User: The target here is a YHS domain-containing protein from Prochlorothrix hollandica, and the sequence may be only one domain of it. I want to learn what makes a minibinder better against it, starting from an 85-residue, mostly helical design.
Target sequence: MTSETTSETTSETTSETTTETTLAAEADRPPAYFTTPAGVAIDGTDAVAYFTEGKPRAGSPEFSYDWQGATWQFSSADHRDRFQANPEAYAPQYGGYCAWAVSQGYKAPTDPTAWSIVEGKLYLNYDRRIQQRWEKDIPGFIALANDLWTQVMEMEVP
Starting binder sequence: NIKKELEKLFKELEDEEDSIDFIIKMHEALEYLVGLNLSVDEKYEILKKGLKKASPKNRKIFMKEIKTPEDLKDVLDVLKERLKQ

Backbone model:
């Protein structure tokens, strides 16, 4: 099954019909994840380290994995291997864009140090100031962002 | 000009019943506010005036995050950085 984030298949169409239509549309789809101009996800920050070490840690090109149109970098081979085995367990929600901004209907970049793990999921925010706004109603902002993400994920990045 | 585009968007927002579409259109209005050479307080008054005829439900959802001019400044700062990318 394709993940909740994106899928060429849909439950409402047959697989062969969906495949033909989807191929033409994917050429214009926005990036699945927030990246540097070089295509490196979340400023090269080790997504696994948030869970194992409770803090952001810089990744290295030496330990990398290409996934969902982005290059993910890790601080160790162990972290890269963990991500490769189950990327959805570690990848940030909302494509690594600002969780607060998505709840407001748009994409914005994130600061690796403005992070939160809530119920086993990684959320990033624009900076500490925006993270503090988000923290005032985490369940409410998550619920709203979940409702909006279907539309926001399809928006072009300026 | 920017002020005319804002007036158009506020008119569209008066009749918008879907909360998701309302939020997305409000994002466009906020981008226009970034472009105005006015103080944050003046922009806040424009926003309040423009939303006066929006449905109470949609106005409440939006104004939950922008209760003061300082709140608006935070929102516009994020939008300015997004637009620079």
């Amino acid at each position: 099954m394709t993940s909740e984030t994106t899928s060429e298949t849909t439950s409402e169409t047959t697989s062969e019909t969906t495949t033909e239509t989807t191929l033409a549309a994917e050429a214009d789809r926005p990036p699945a994840y927030f990246t540097t101009p070089a295509g490196v996800a979340i400023d090269g920050t080790d997504a696994v380290a948030y869970f194992t070490e409770g803090k952001p840690r810089a990744g290295s090109p030496e330990f990398s994995y290409d996934w969902q149109g982005a290059t993910w970098q890790f601080s160790s081979a162990d972290h890269r291997d963990r991500f490769q085995a189950n990327p959805e367990a570690y990848a940030p929600q909302y494509g690594g864009y600002c969780a607060w901004a998505v709840s407001q209907g748009y994409k914005a970049p994130t600061d690796p140090t403005a992070w939160s793990i809530v119920e086993g999921k990684l959320y990033l925010n624009y900076d500490r100031r925006i993270q503090q706004r988000w923290e005032k109603d985490i369940p409410g902002f998550i619920a709203l962002a979940n409702d909006l993400w279907t539309q926001v994920m399809e928006m072009e990045v300026p | 000009n920017i002020k005319k585009e804002l007036e158009k968007l506020f008119k569209e927002l008066e009749d918008e019943e879907d909360s998701i579409d309302f939020i997305i259109k409000m994002h466009e209005a906020l981008e226009y506010l970034v472009g105005l050479n006015l103080s944050v307080d003046e922009k806040y008054e424009i926003l309040k005036k423009g939303l006066k005829k929006a449905s109470p439900k949609n106005r409440k959802i939006f104004m939950k995050e922008i209760k003061t001019p300082e709140d608006l400044k935070d929102v516009l700062d994020v939008l300015k950085e997004r637009l620079k990318q």
What does the site look like?

Advisor: It mixes greasy, aromatic and charged surface. On the target's helices, W100, F141, L144 and L148 offer hydrophobic contact, R129 and R133 carry positive charge, and D147 is negative. Loops add Y106, K107, Y126 and P158. The binder meets this with its helices 2, 4 and 5. Structures and binding effects alike are computed here; none has been observed in an experiment.

User: Let me start on binder helix 2, where H27 packs against target Y106. What does H27K do?

Advisor: It is predicted to diminish binding, so the working design stays as it is. Histidine's contact with Y106 is clear beforehand, but the lysine variant's placement is too uncertain to say what replaces it. The contacts therefore leave the drop unexplained.

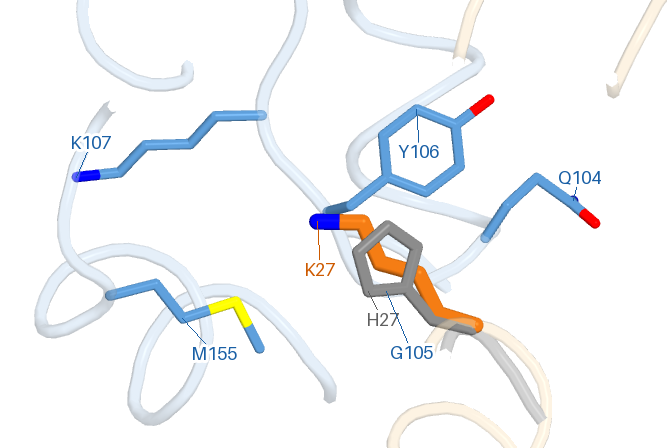
Close-up of H27K laid onto the earlier design's pose, with the old side chain gray, the new one orange, and target residues including Y106 and K107 blue. Each close-up shows one of several predicted models, with close polar atoms joined by dashes; some don't hold up in repeat predictions, and the text doesn't count them.

User: One turn earlier on the same helix, binder I23 packs on target Q104, L144 and L148. What about I23K?

Advisor: That substitution is strongly disfavored by the calculation, and I23 is kept. Isoleucine has a well-defined greasy contact here, whereas the lysine's contacts can't be read with confidence. Losing that packing may contribute, but the size of the fall is not accounted for.

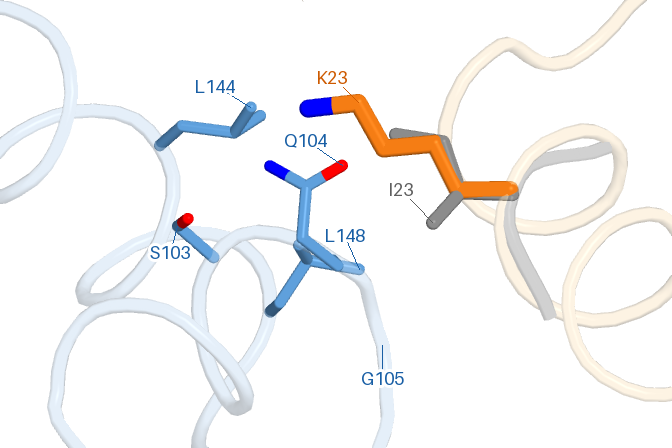
Close-up of I23K laid onto the earlier design's pose, near target residues Q104, L144 and L148.

User: Now helix 5 of the binder. D74 forms salt bridges with target R129 and R133. How does D74Y fare?

Advisor: Predicted affinity falls sharply, and the working design is unchanged. Tyrosine is aromatic but uncharged, so it cannot keep the salt bridges to the two arginines. That is a likely reason for the loss, although the variant has no reliable modelled interface to confirm it.

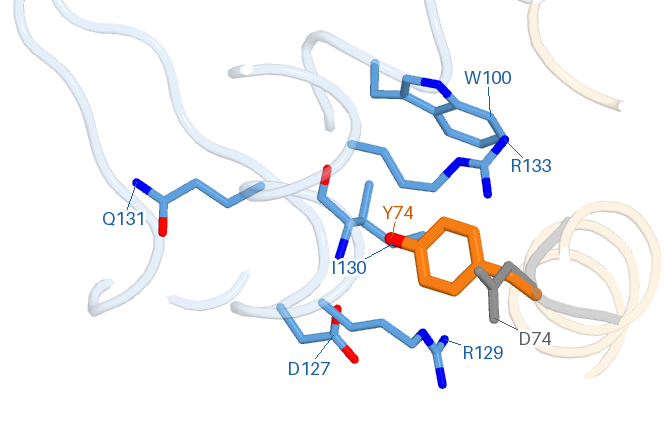
Close-up of D74Y laid onto the earlier design's pose, near target residues R129 and R133.

User: Nearby, binder D71 has a salt bridge with R133. D71E keeps the negative charge and lengthens the side chain. What happens?

Advisor: The candidate is predicted to be harmful, so D71 remains. Since the charge is the same, the difference probably lies in glutamate's extra length, but its new contacts are not resolved well enough to show how.

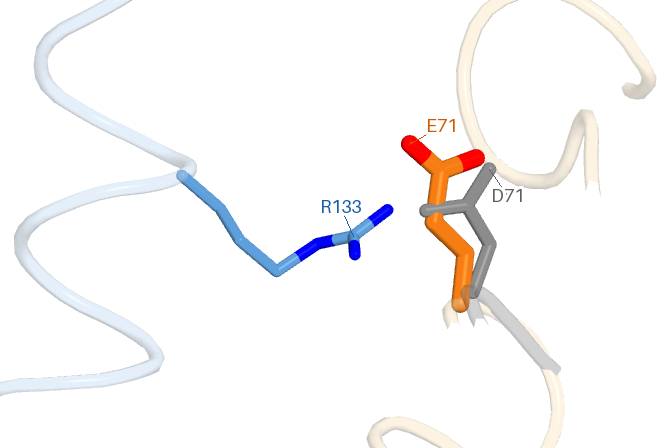
Close-up of D71E laid onto the earlier design's pose, near target residue R133.

User: Further along helix 5, binder E81 packs on target Y126. What if its charge is reversed with E81K?

Advisor: Binding is predicted to weaken, and E81 stays. The original contact is packing against a tyrosine, not a salt bridge, so charge reversal alone doesn't obviously explain the result. The lysine's own contacts remain unclear.

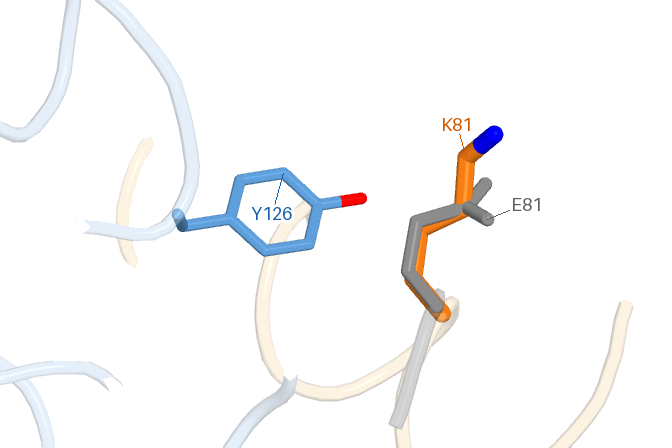
Close-up of E81K beside target residue Y126.

User: Next, a combined candidate: D71K + D74M + Q85Y. The two aspartates face the arginines, while Q85, in a loop at the binder's end, only grazes P109 and P158. What is the outcome?

Advisor: Taken together, the three are disfavored by the calculation, and none is carried forward. The candidate removes both negative charges that pair with R129 and R133, and K71 adds a positive one, which plausibly hurts. The separate effects, including that of Y85, can't be told apart, and no dependable contacts are available for the new side chains.

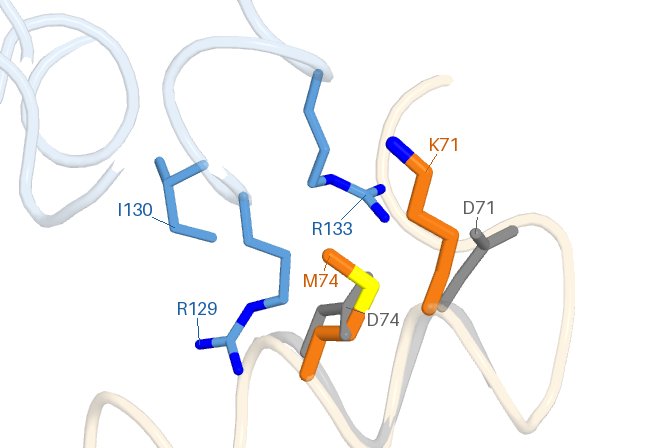
Close-up of D71K and D74M laid onto the earlier design's pose, near target residues R129 and R133.

User: Binder L79, also on helix 5, packs on Y106. Does L79M change anything?

Advisor: Hardly: it is predicted to be harmless, with binding about the same, and the working design keeps L79. Methionine still packs on Y106, which fits a swap of one hydrophobic side chain for another. R82 also gains packing on K107, without a visible benefit.

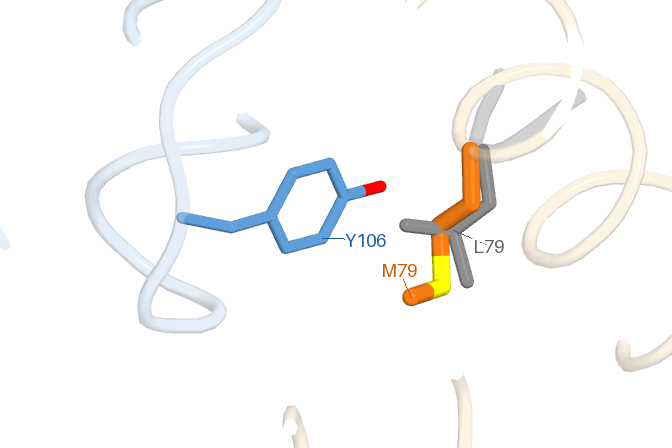
Close-up of L79M beside target residue Y106.

User: Back on helix 2, binder I20 packs on target D147 and L148. How about I20M?

Advisor: Predicted affinity decreases, so I20 is retained. Both side chains are hydrophobic, so polarity offers no explanation. Methionine's contacts are not confidently modelled either, and the cause stays open.

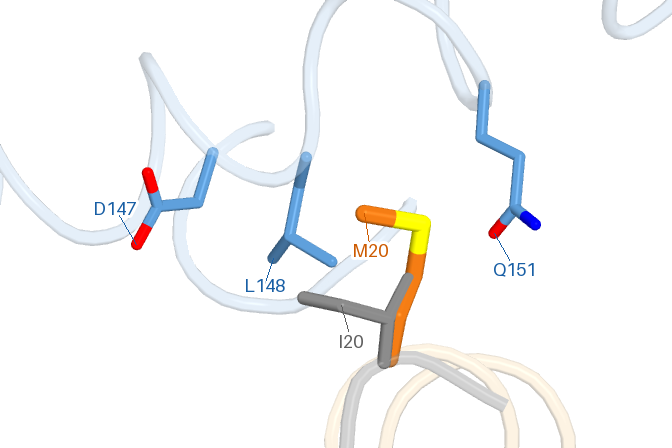
Close-up of I20M near target residues D147 and L148.

User: Another combination: I23R + H27K + R82F. R82, on helix 5, packs on P158 and hydrogen-bonds to the backbone of K107. What does the trio do?

Advisor: Together they are predicted to boost binding, and all three enter the working design. R23 gives up the leucine packing for a hydrogen bond to Q104, K27 packs on Y106 as histidine did, and F82 packs on Y106, K107 and P158. Elsewhere, E81 gains a hydrogen bond to Y126, while I24 loses packing on Q151 and M155. Phenylalanine suits an aromatic and proline surface, but the gain belongs to the set; no single substitution can claim it.

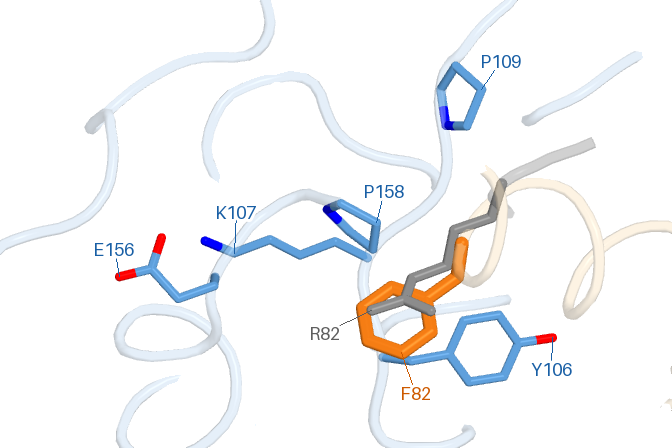
Close-up of R82F from the combined candidate, near target residues Y106, K107 and P158.

User: With those three in place, consider E65 on binder helix 4. Its backbone hydrogen-bonds to R133 and its side chain packs on F141. What about E65F?

Advisor: The calculation strongly disfavors it, and E65 stays. Phenylalanine might seem a match for F141, but it removes a negative charge close to R133, which may be the larger cost. The variant's interface is too uncertain to check this.

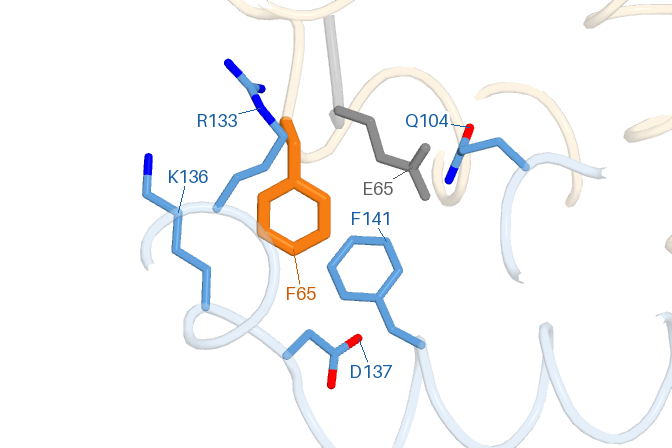
Close-up of E65F near target residues R133 and F141.

User: Then E65F + D74Y + E81I, which replaces three acidic residues at once. In the working design, D74 bridges R129 and R133, and E81 hydrogen-bonds to Y126. Does the combination fare differently?

Advisor: No, predicted affinity again drops by a large margin, and nothing is adopted. Three negative charges disappear from a binder surface that faces arginines, a plausible source of trouble. E65F and D74Y each look very harmful alone, though D74Y was tried in the starting design; the share due to E81I can't be isolated.

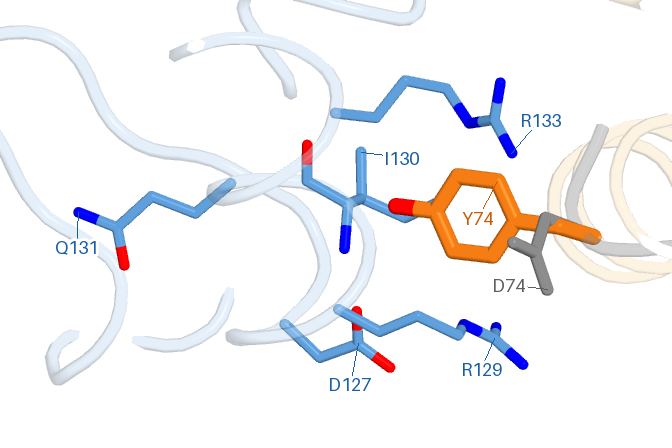
Close-up of D74Y from the combined candidate, laid onto the earlier design's pose, near target residues R129 and R133.

User: Binder R23 now hydrogen-bonds to Q104, with L144 and L148 close by. What does R23Y do?

Advisor: It is predicted to diminish binding, so R23 is kept. This time the contacts can be read: Y23 packs on L144 and L148 but loses the hydrogen bond to Q104. E65 even gains a salt bridge with R133, yet the total is still worse. Losing the polar contact may matter more than the added packing.

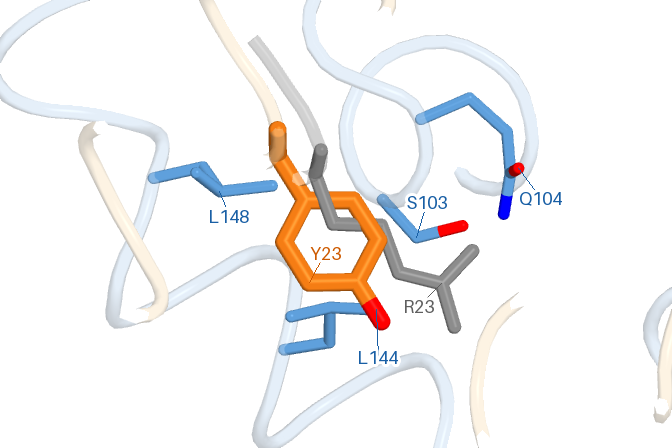
Close-up of R23Y near target residues Q104, L144 and L148.

User: Returning to E65, what if the side chain becomes positive, with E65R?

Advisor: That is predicted to be very harmful, and the working design holds. An arginine here would put like charge near R133, a likely reason for the fall. As with E65F, the new contacts can't be assigned reliably.

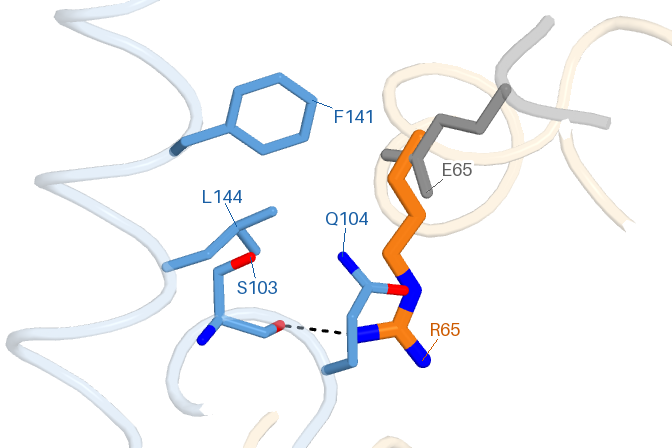
Close-up of E65R near target residues Q104, F141 and L144.

User: On helix 5, binder V75 packs on W100. V75I adds only a little hydrophobic bulk. Does it matter?

Advisor: Considerably: predicted affinity rises by a wide margin, and I75 joins the working design. Isoleucine keeps the packing on W100 and extends it to R133. F82 also gains packing on M155, and Q85 on P158. The larger greasy side chain probably fills this spot better, though such a big effect from so small a change deserves some caution.

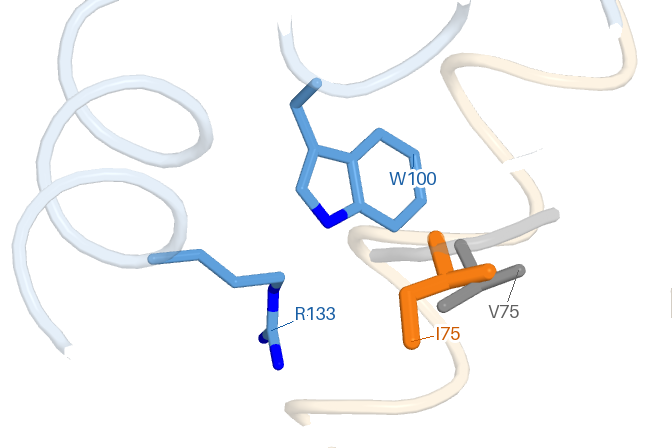
Close-up of V75I near target residues W100 and R133.

User: And I20S, which puts a small polar residue where I20 packs on D147 and L148?

Advisor: The substitution is favored by the calculation, and S20 is carried forward. Serine keeps packing on L148 and now hydrogen-bonds to D147. A polar partner for that acidic residue, which isoleucine can't provide, is a reasonable explanation.

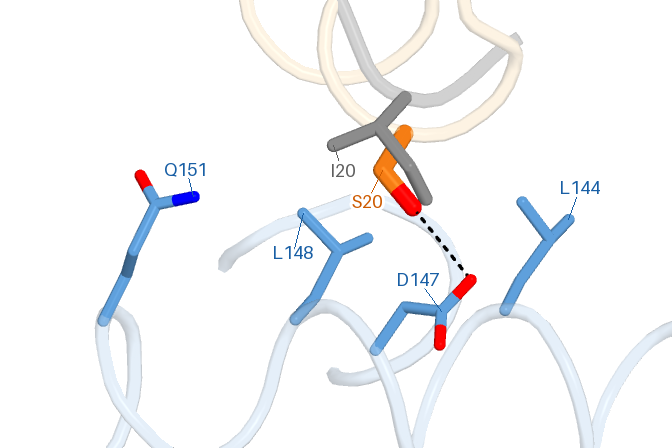
Close-up of I20S near target residues D147 and L148.

User: Where does the working design end up?

Advisor: This candidate is the overall best, predicted to bind far better than the start. It carries I20S, I23R, H27K, V75I and R82F.
Final binder sequence: NIKKELEKLFKELEDEEDSSDFRIKMKEALEYLVGLNLSVDEKYEILKKGLKKASPKNRKIFMKEIKTPEDLKDILDVLKEFLKQ

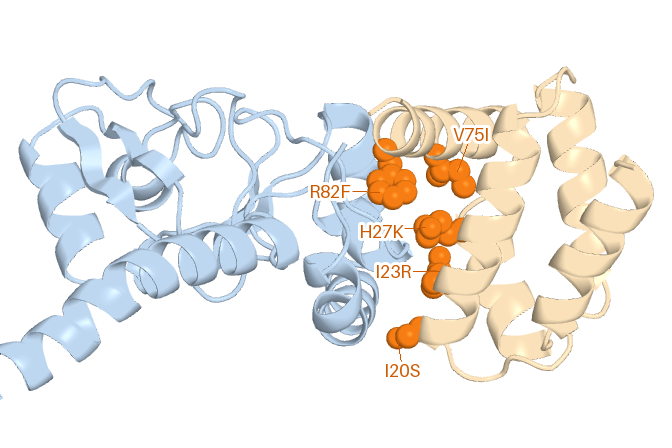
The whole final complex, with the target pale blue, the binder pale orange, and side chains that differ from the start shown as orange spheres.

User: So what does this target want from a binder?

Advisor: The predictions favor negative charge facing R129 and R133. D74 bridges both and D71 bridges R133; even glutamate is disfavored at 71. E65 belongs to the same region, and both phenylalanine and arginine there look very costly.

Beside W100, position 75 favors isoleucine over valine. Position 79 needs a hydrophobic side chain against Y106, and leucine and methionine serve about equally. Position 81 is best left as glutamate, next to Y126.

On helix 2, position 20 favors a small polar residue that can reach D147; isoleucine and methionine both do less well, although methionine was tried only in the starting design. At 23, arginine's link to Q104 is preferred to tyrosine's packing, while lysine fares badly in the starting design.

F82, against Y106 and P158, fits the site's aromatic and proline surface, but it arrives with R23 and K27, so its own value is unproven. K27 calls for particular care, because H27K alone is predicted to hurt. Above all, avoid removing or reversing the acidic residues near the arginines.